# Nanobody variants against an Rrf2 family transcriptional regulator

The starting design is a 115-residue nanobody (VHH) that sits against helices and loops of an Rrf2 family transcriptional regulator from Candidatus Aminicenantes bacterium.

Target sequence: MKIPARIRYAVRILIELGKKKREPLPLHEIEKTQRVSSKFAKQILQPLERFGLVEGRRGRGGGYCLRLEPDKITLMDIFQAMGESMHLAPCLEAVGLCPRENYCGARDVWESLERILTDYFGRTTIRDLINKEQATGPD

Starting design: QVQLQESGGGLVQAGGSLRLSCAASGSSVSRYATTWYRQAPGKQREWVATMLSFGGTSYASSVEGRFTLSRDNAKNTVYLQMNSLKPEDTAVYYCNLILYGKDYWGQGTQVTVSS

Predicted structure:
């Protein structure tokens, strides 16, 4: 099980935007600090903007900023924005996908774990991650 | 197959109130981020407010304190309560639902605020 790269970079970008408060973070700074191409950075930022998490501004002095305070943005919001569902097993994606659905003991375990993960990511905010970086990262 | 219908627009005097509705069919509105935009004649579409599926809300500075988002899951509808309306709030208002990279738009509802 791996968190997709698009999610990992979206989280990193949102952390950096949250640190900037209301000042836009230029695209070239995002490219530089995250070591990503302009194309990849836009593939992250476009869904975030469409979802309403960030605002893009054109021109010189432009860039991206958050539309919400960091404590209002959860990790689940990022999954939803980036087009990534959080199903741990294919059988959890819909009712009736698996012939064992009504008697599979393993399905119950996967569903319970998925609920725990969804609850955790639904309570974990960008503010929490900013605080963790300020407590442990390079000064 | 998600379909949206905005309603609740109309003519109102400055200082008045309106409540816009964005009713969804084909899927539960609670699964989506909901964003309201508005567009006055000859102007670009302007972001007004966003409600995330987990309840986070944000408002444009021009409407903060006057507009409030809410959701009624039983009616499958998101509301935009607009108080203390001003002539500059005159526009066509659109709701937009987004989940997992897919978005849906209504056809818009006209709000006209007279002085």
């Amino acid at each position: 099980m791996k968190i997709p790269a698009r999610i990992r970079y979206a989280v990193r970008i949102l952390i950096e935007l949250g640190k900037k408060k209301r000042e836009p973070l230029p695209l070239h700074e995002i490219e530089k600090t995250q070591r990503v191409s302009s194309k990849f950075a836009k593939q992250i930022l476009q869904p975030l903007e469409r979802f309403g998490l960030v605002e893009g501004r054109r021109g010189r002095g432009g860039g991206y900023c958050l539309r919400l305070e960091p404590d209002k943005i959860t990790l689940m919001d990022i999954f939803q924005a980036m087009g990534e569902s959080m199903h741990l097993a294919p059988c959890l994606e819909a009712v009736g996908l698996c012939p064992r659905e009504n008697y599979c003991g393993a399905r119950d375990v996967w569903e319970s774990l998925e609920r725990i993960l969804t609850d955790y990511f639904g309570r974990t905010t960008i503010r929490d991650l900013i605080n963790k970086e300020q407590a442990t990262g390079p000064d | 197959q998600v379909q949206l219908q905005e309603s609740g627009g109309g003519l109102v005097q400055a200082g008045g109130s309106l409540r816009l509705s964005c009713a969804a069919s084909g899927s539960s509105v609670s699964r989506y981020a909901t964003t309201w935009y508005r567009q006055a004649p000859g102007k670009q579409r302007e972001w007004v407010a966003t409600m995330l599926s987990f309840g986070g809300t944000s408002y444009a500075s021009s409407v903060e304190g006057r507009f409030t988002l809410s959701r009624d899951n039983a009616k499958n509808t998101v509301y935009l309560q607009m108080n203390s309306l001003k002539p500059e709030d005159t526009a066509v208002y659109y709701c937009n639902l987004i989940l997992y990279g897919k978005d849906y738009w209504g056809q818009g509802t006209q709000v006209t605020v007279s002085s």

Numbering is sequential along each chain. In CDR2, binder L52 rests against target F51, L53, L68 and D77, while binder S58 meets target R67 and L68. In CDR1, A33 touches target F51. In CDR3, Y100 lies along the target around Q80 and S85, and D103 forms a salt bridge with target R50. All structures here are computed, so every effect on binding is a prediction rather than a measurement.

Each variant is made from and compared with the baseline, the best design so far.

1. S53V, F54G, L99Y and D103E together are likely a wash for predicted binding. The binder gives up its hydrogen bonds to target Q80, its packing against M76 and G122, and its salt bridge with R50. The contacts do not explain why these losses cost so little. The starting design remains the baseline.

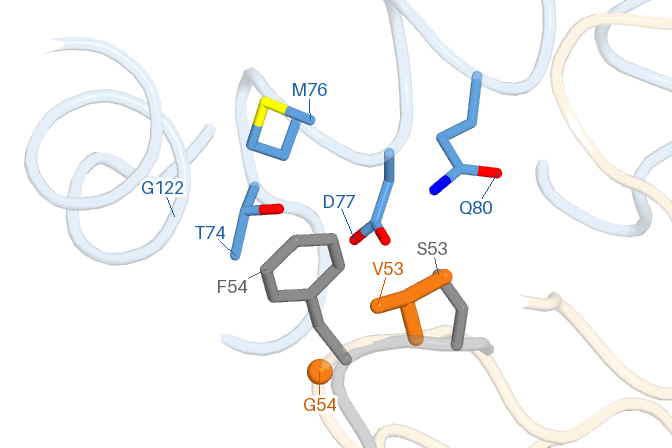
F54G and S53V near target M76, D77, Q80 and G122, with old side chains gray, new ones orange and target residues blue. Each close-up shows one of several predicted models, with close polar atoms joined by dashes; the text follows the consensus of the predictions, so the two can differ.

2. Effect on affinity, R31S: none expected. Arginine and serine alike only graze target Q80, which suggests that the long, charged side chain contributes little in this pose. Binder Y100 also loses its packing against target S85. The replacement is not kept.

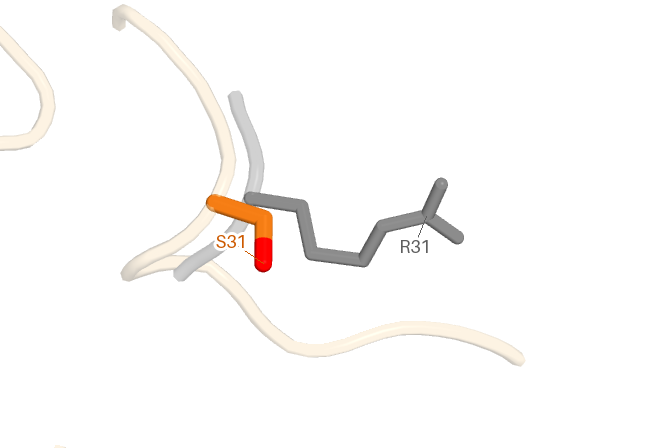
R31S, with no target residue close enough to be drawn.

3. Taken on its own, G101K appears to favor binding in the model, and it joins the baseline. The new CDR3 lysine only brushes target R50. Elsewhere, binder F54 trades target G122 for T74 and D77, gaining a backbone hydrogen bond to the latter, while binder Y100 loses target F79 and its backbone bond with Q80. The benefit may therefore be indirect.

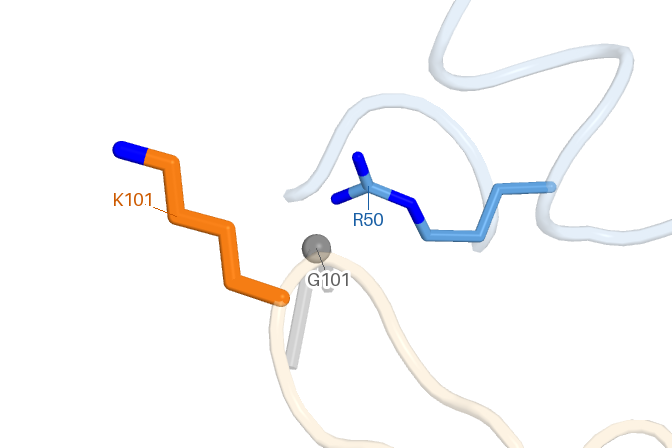
G101K beside target R50.

4. A33G is likely an improvement in predicted binding, and it is kept. The alanine methyl rests on target F51, whereas glycine hydrogen-bonds through its backbone to target Q80 in a shifted pose. Binder Y32 now meets Q80 too, framework Y37 bonds to the backbone of target R50, and framework W47 reaches target G52. Binder R31 and S53 lose their bonds to Q80, and F54 leaves target M76. Removing the methyl plausibly lets this face of the nanobody settle into a better fit.

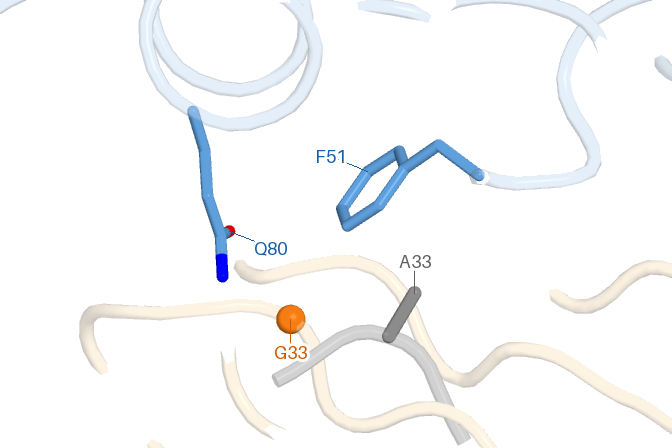
A33G with target F51 and Q80.

5. Predicted effect on affinity, F54G: beneficial. The phenylalanine lies against target T74 and G122, while glycine makes no lasting contact, so the contacts alone do not explain the gain. Perhaps CDR2 sits more easily with a flexible residue here. The replacement, part of a neutral combination in variant 1, is now carried forward.

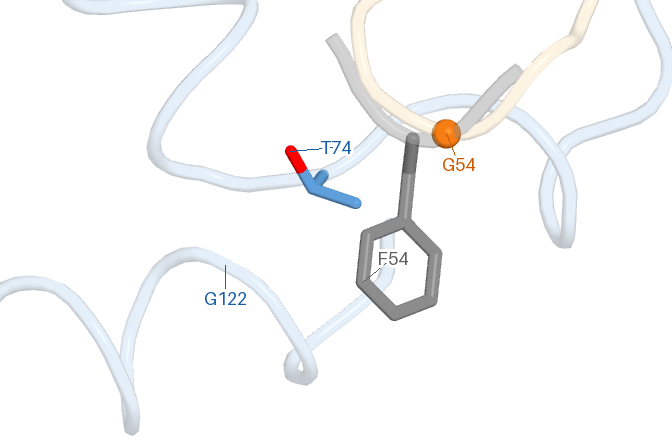
F54G with target T74 and G122.

6. Taken on its own, L52K appears to strongly disfavor modeled binding. The leucine sits in a largely hydrophobic patch formed by target F51, L53 and L68, with D77 alongside. With lysine, no reliable complex is predicted. Burying a charge among these side chains probably costs more than the nearby aspartate can repay. Leucine stays.

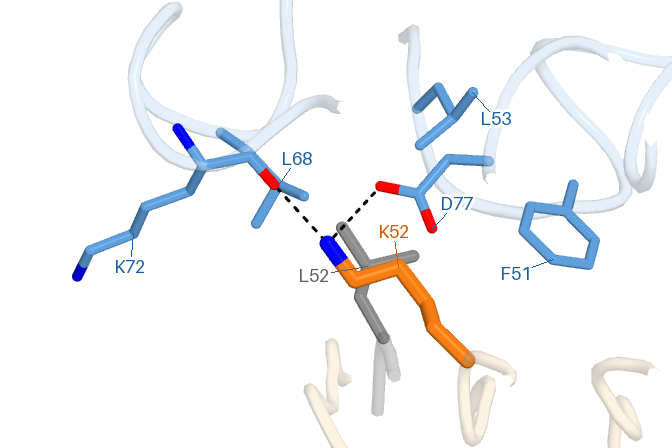
L52K among target F51, L53, L68 and D77.

7. D103E is likely a wash for predicted affinity. Both acids form the salt bridge with target R50, so the pairing seems to tolerate an extra methylene without profiting from it. The baseline is unchanged.

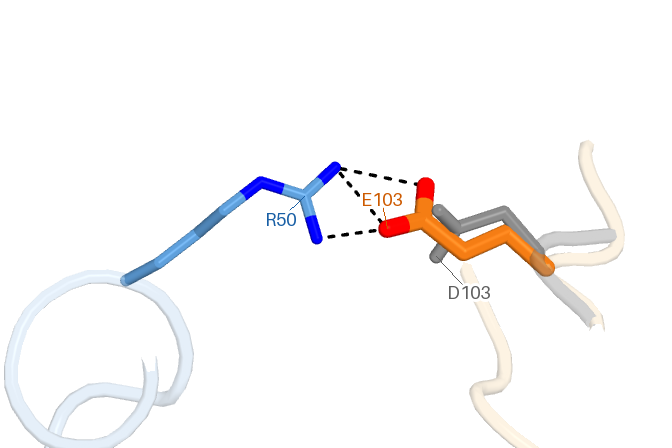
D103E beside target R50.

8. Expected effect on affinity, R31K with Y32G, L52F and Y59G: severely detrimental. In the baseline, binder R31 hydrogen-bonds to target T118, Y32 leans on target Q80, L52 occupies the hydrophobic patch, and the Y59 backbone bonds to target R67. The variant cannot be placed with confidence and is dropped. Phenylalanine may crowd the patch, and the glycines may loosen the loops, but no single replacement can be blamed.

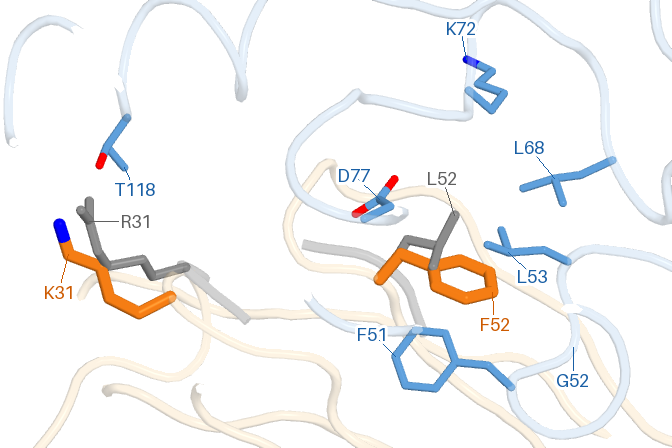
L52F and R31K with target F51, L53, L68, D77 and T118.

9. Taken on its own, G56A appears to be binding-neutral in the model. Glycine skims target L68 and K72, and the added methyl settles against K72. There seems to be room for a small side chain, though little reward for it. Glycine remains in the baseline.

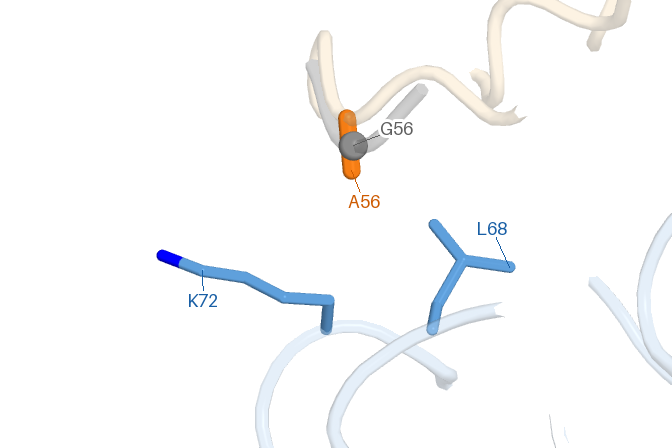
G56A near target L68 and K72.

10. S58R is likely a major setback for predicted binding. The serine hydrogen-bonds to the backbone of target G52 and fits against target R67 and L68. Arginine leaves no dependable pose, possibly because it is too long for the space and brings a positive charge next to R67. Serine is retained.

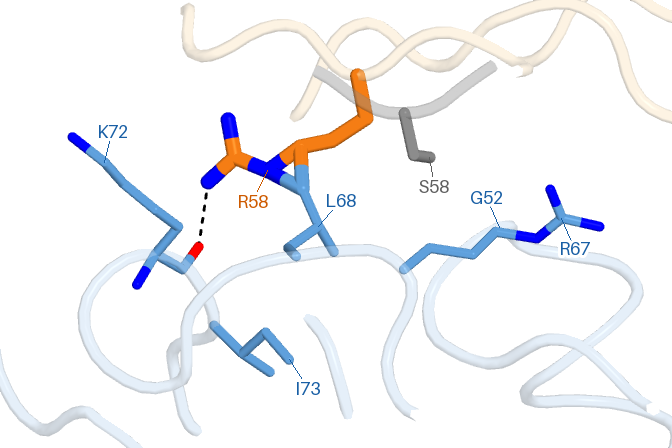
S58R with target G52, R67 and L68.

11. Predicted effect on affinity, S53V with L99W, K101G and D103E: detrimental. Binder V53 packs against target M76 and D77 and bonds to D77 through its backbone, and binder Y32 also gains M76. Position 99 still has no steady partner, and E103 keeps the salt bridge. G101, however, lacks the backbone hydrogen bond that K101 makes to target G83 in the baseline. Undoing the gain of variant 3 is a plausible cause, though it is not isolated here. The set is discarded.

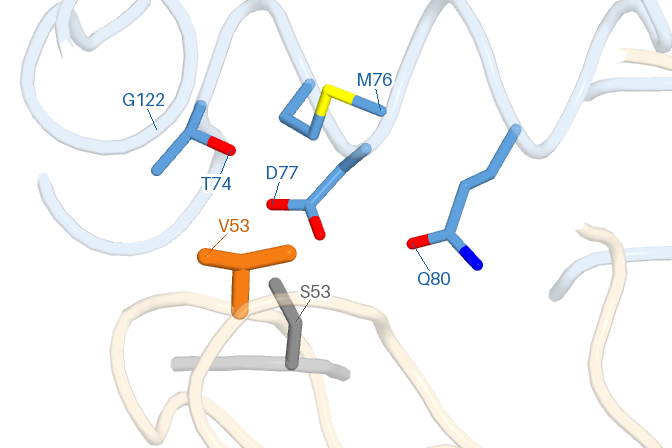
S53V near target M76, D77 and Q80.

12. Taken on its own, Y100D appears neutral for computed binding. The tyrosine ring lies against target S85 and H87, and aspartate hydrogen-bonds to the same residues. Polar contacts apparently make up for the lost packing. The baseline keeps tyrosine.

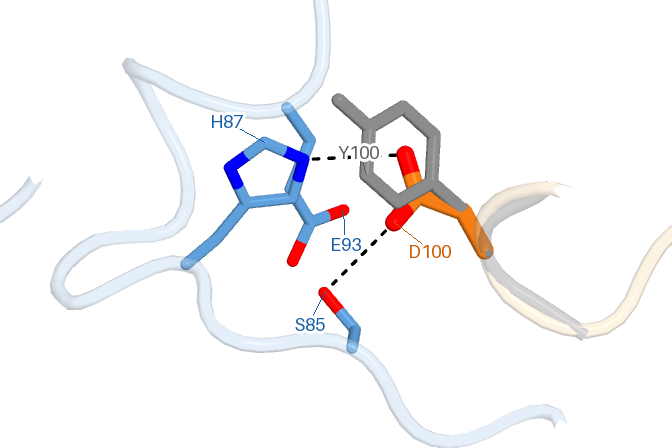
Y100D with target S85, H87 and E93.

13. L52D is likely a large setback for modeled binding, and it is not kept. Leucine's fit against target F51, L53, L68 and D77 gives way to a complex with no trustworthy arrangement. Aspartate offers little nonpolar surface and may repel D77. Together with L52K, this suggests that the patch rejects charge of either sign.

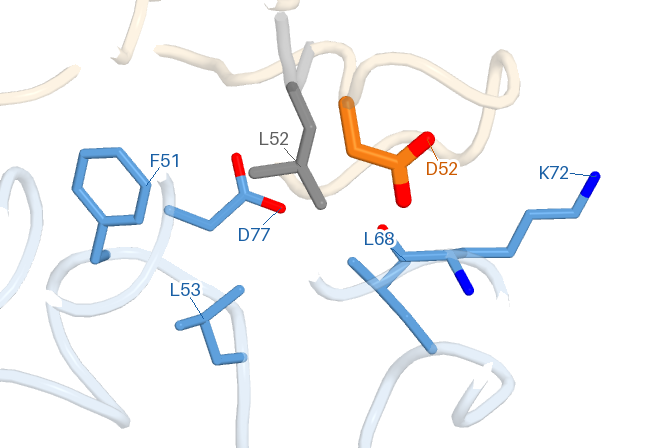
L52D among target F51, L53, L68 and D77.

14. Expected effect on affinity, G33S: strongly detrimental. Serine contacts target F51, as the original alanine does, and the backbone hydrogen bond to target Q80 disappears. Even a small side chain here seems to obstruct the fit that glycine allows, so glycine stays.

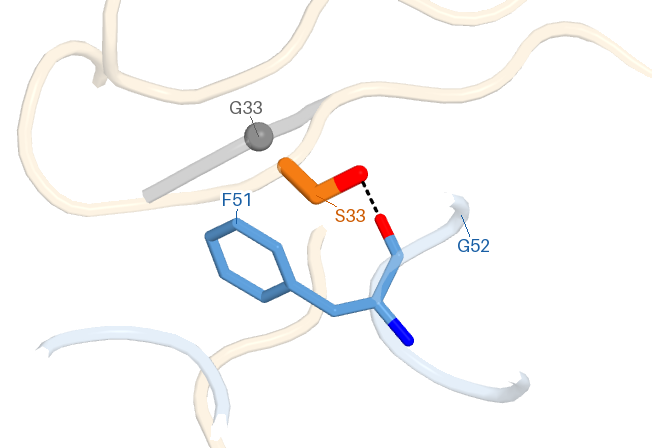
G33S near target F51 and G52, with the old binder laid onto the new pose.

15. Taken on its own, T35D appears to sharply disfavor predicted binding. The threonine only lightly touches target R50 and F51, and aspartate finds no stable partner. The pose shifts, separating binder Y32, Y37 and W47 from target Q80, R50 and G52, respectively. New contacts with target T118, M76 and D77 evidently do not compensate. An unpaired charge near F51 may be what displaces the binder. Threonine is retained.

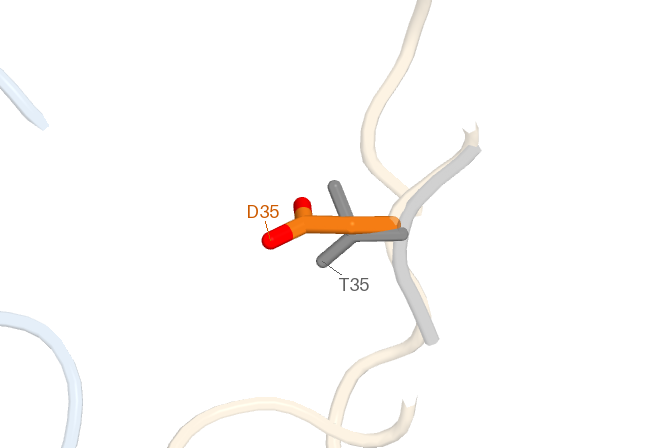
T35D, with the old binder laid onto the new pose and no target residue near enough to draw.

16. G33A, G56S, I98Y and K102D together are likely a setback for predicted affinity. Binder positions 33 and 98 lose their backbone bonds to target Q80, with A33 instead touching target F51, and Y98 touching target R50 and F51. Binder S56 bonds to the backbone of target K72, while position 102 stays unengaged. The shifted pose adds other contacts to target Q80 and R6 but loses the binder Y32, Y37 and W47 contacts gained in variant 4. That reversal points to G33A, although the other replacements may contribute. None is kept.

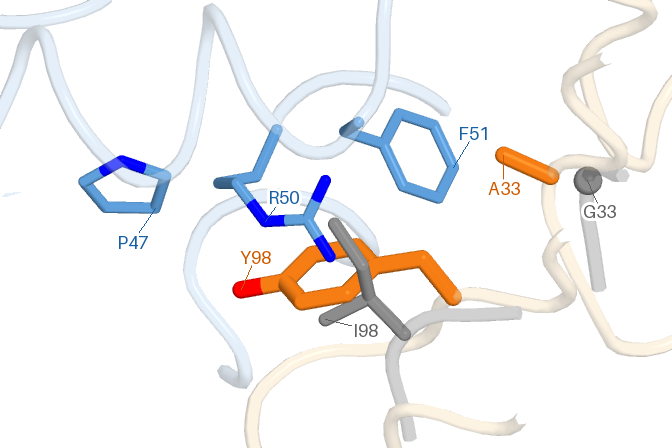
I98Y and G33A near target P47, R50 and F51, with the old binder laid onto the new pose.

17. Predicted effect on affinity, S53I with G56A, L99K and D103E: beneficial. Serine 53 of the binder hydrogen-bonds to target D77, whereas isoleucine holds D77 through its backbone and adds nonpolar packing against target M76. Binder A56 meets target K72, K99 has no steady contact, E103 keeps the salt bridge, and S58 loses its packing on target R67. Since G56A and D103E are each neutral alone, S53I is a reasonable candidate for the gain. It is not isolated, however, and valine makes similar contacts in the unfavorable variant 11. All four replacements enter the baseline.

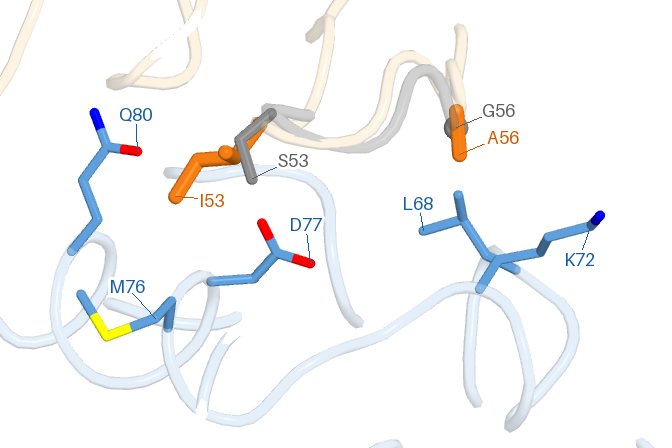
S53I and G56A with target K72, M76 and D77.

18. Taken together, G33L, T50V, T57K and S58V appear to greatly disfavor modeled binding, and no credible pose emerges. The valines remove hydroxyls from binder T50 and S58, which hydrogen-bond to the backbones of target F51 and G52. Leucine adds bulk where binder G33 bonds to target Q80, and lysine adds charge where binder T57 grazes target L68. G33S makes position 33 a suspect, but the effects cannot be separated. The baseline stands.

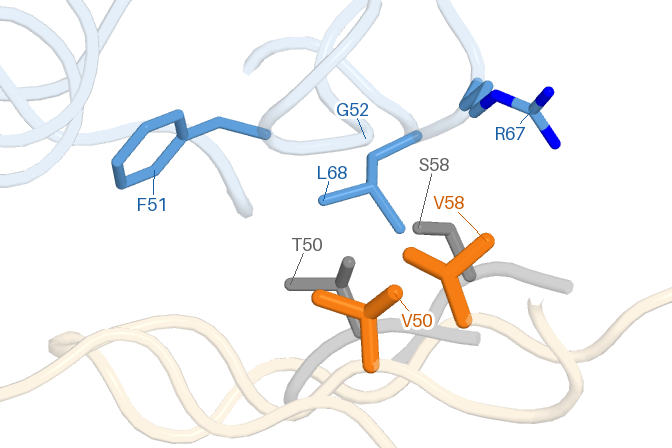
S58V and T50V with target F51, G52, R67 and L68.

The best design overall is variant 17, which carries A33G, S53I, F54G, G56A, L99K, G101K and D103E. It is predicted to bind far better than the starting design, and its interface is modeled with confidence.

Final design: QVQLQESGGGLVQAGGSLRLSCAASGSSVSRYGTTWYRQAPGKQREWVATMLIGGATSYASSVEGRFTLSRDNAKNTVYLQMNSLKPEDTAVYYCNLIKYKKEYWGQGTQVTVSS

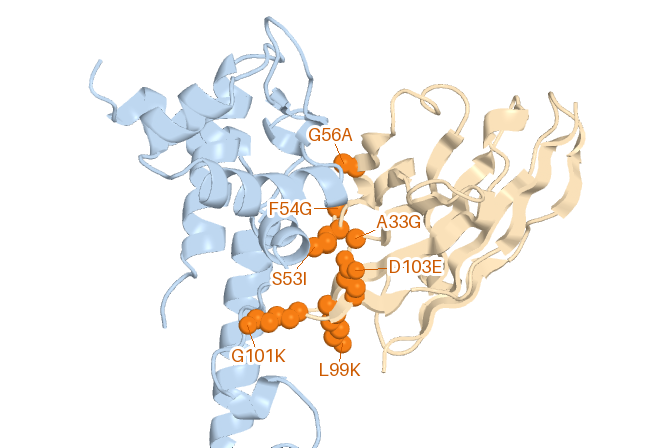
The final complex, with the target pale blue, the binder pale orange and side chains that differ from the start as orange spheres.

Against this target, the predictions favor leucine at binder position 52, seated on target F51, L53 and L68, and glycine at 33, whose backbone joins that of binder I98 in bonding to target Q80. The favored pose has small hydroxyl side chains at binder 50 and 58 bonding to the target backbone, aromatic Y32, Y37 and W47 against the surface, and either acid at 103 paired with target R50. The predictions also favor binder G54 and K101 and, less certainly, I53 against target M76. Binder position 56 accepts glycine or alanine, and 100 accepts tyrosine or aspartate. The changes to avoid are a side chain at 33, a charge at 52, aspartate at 35 and arginine at 58.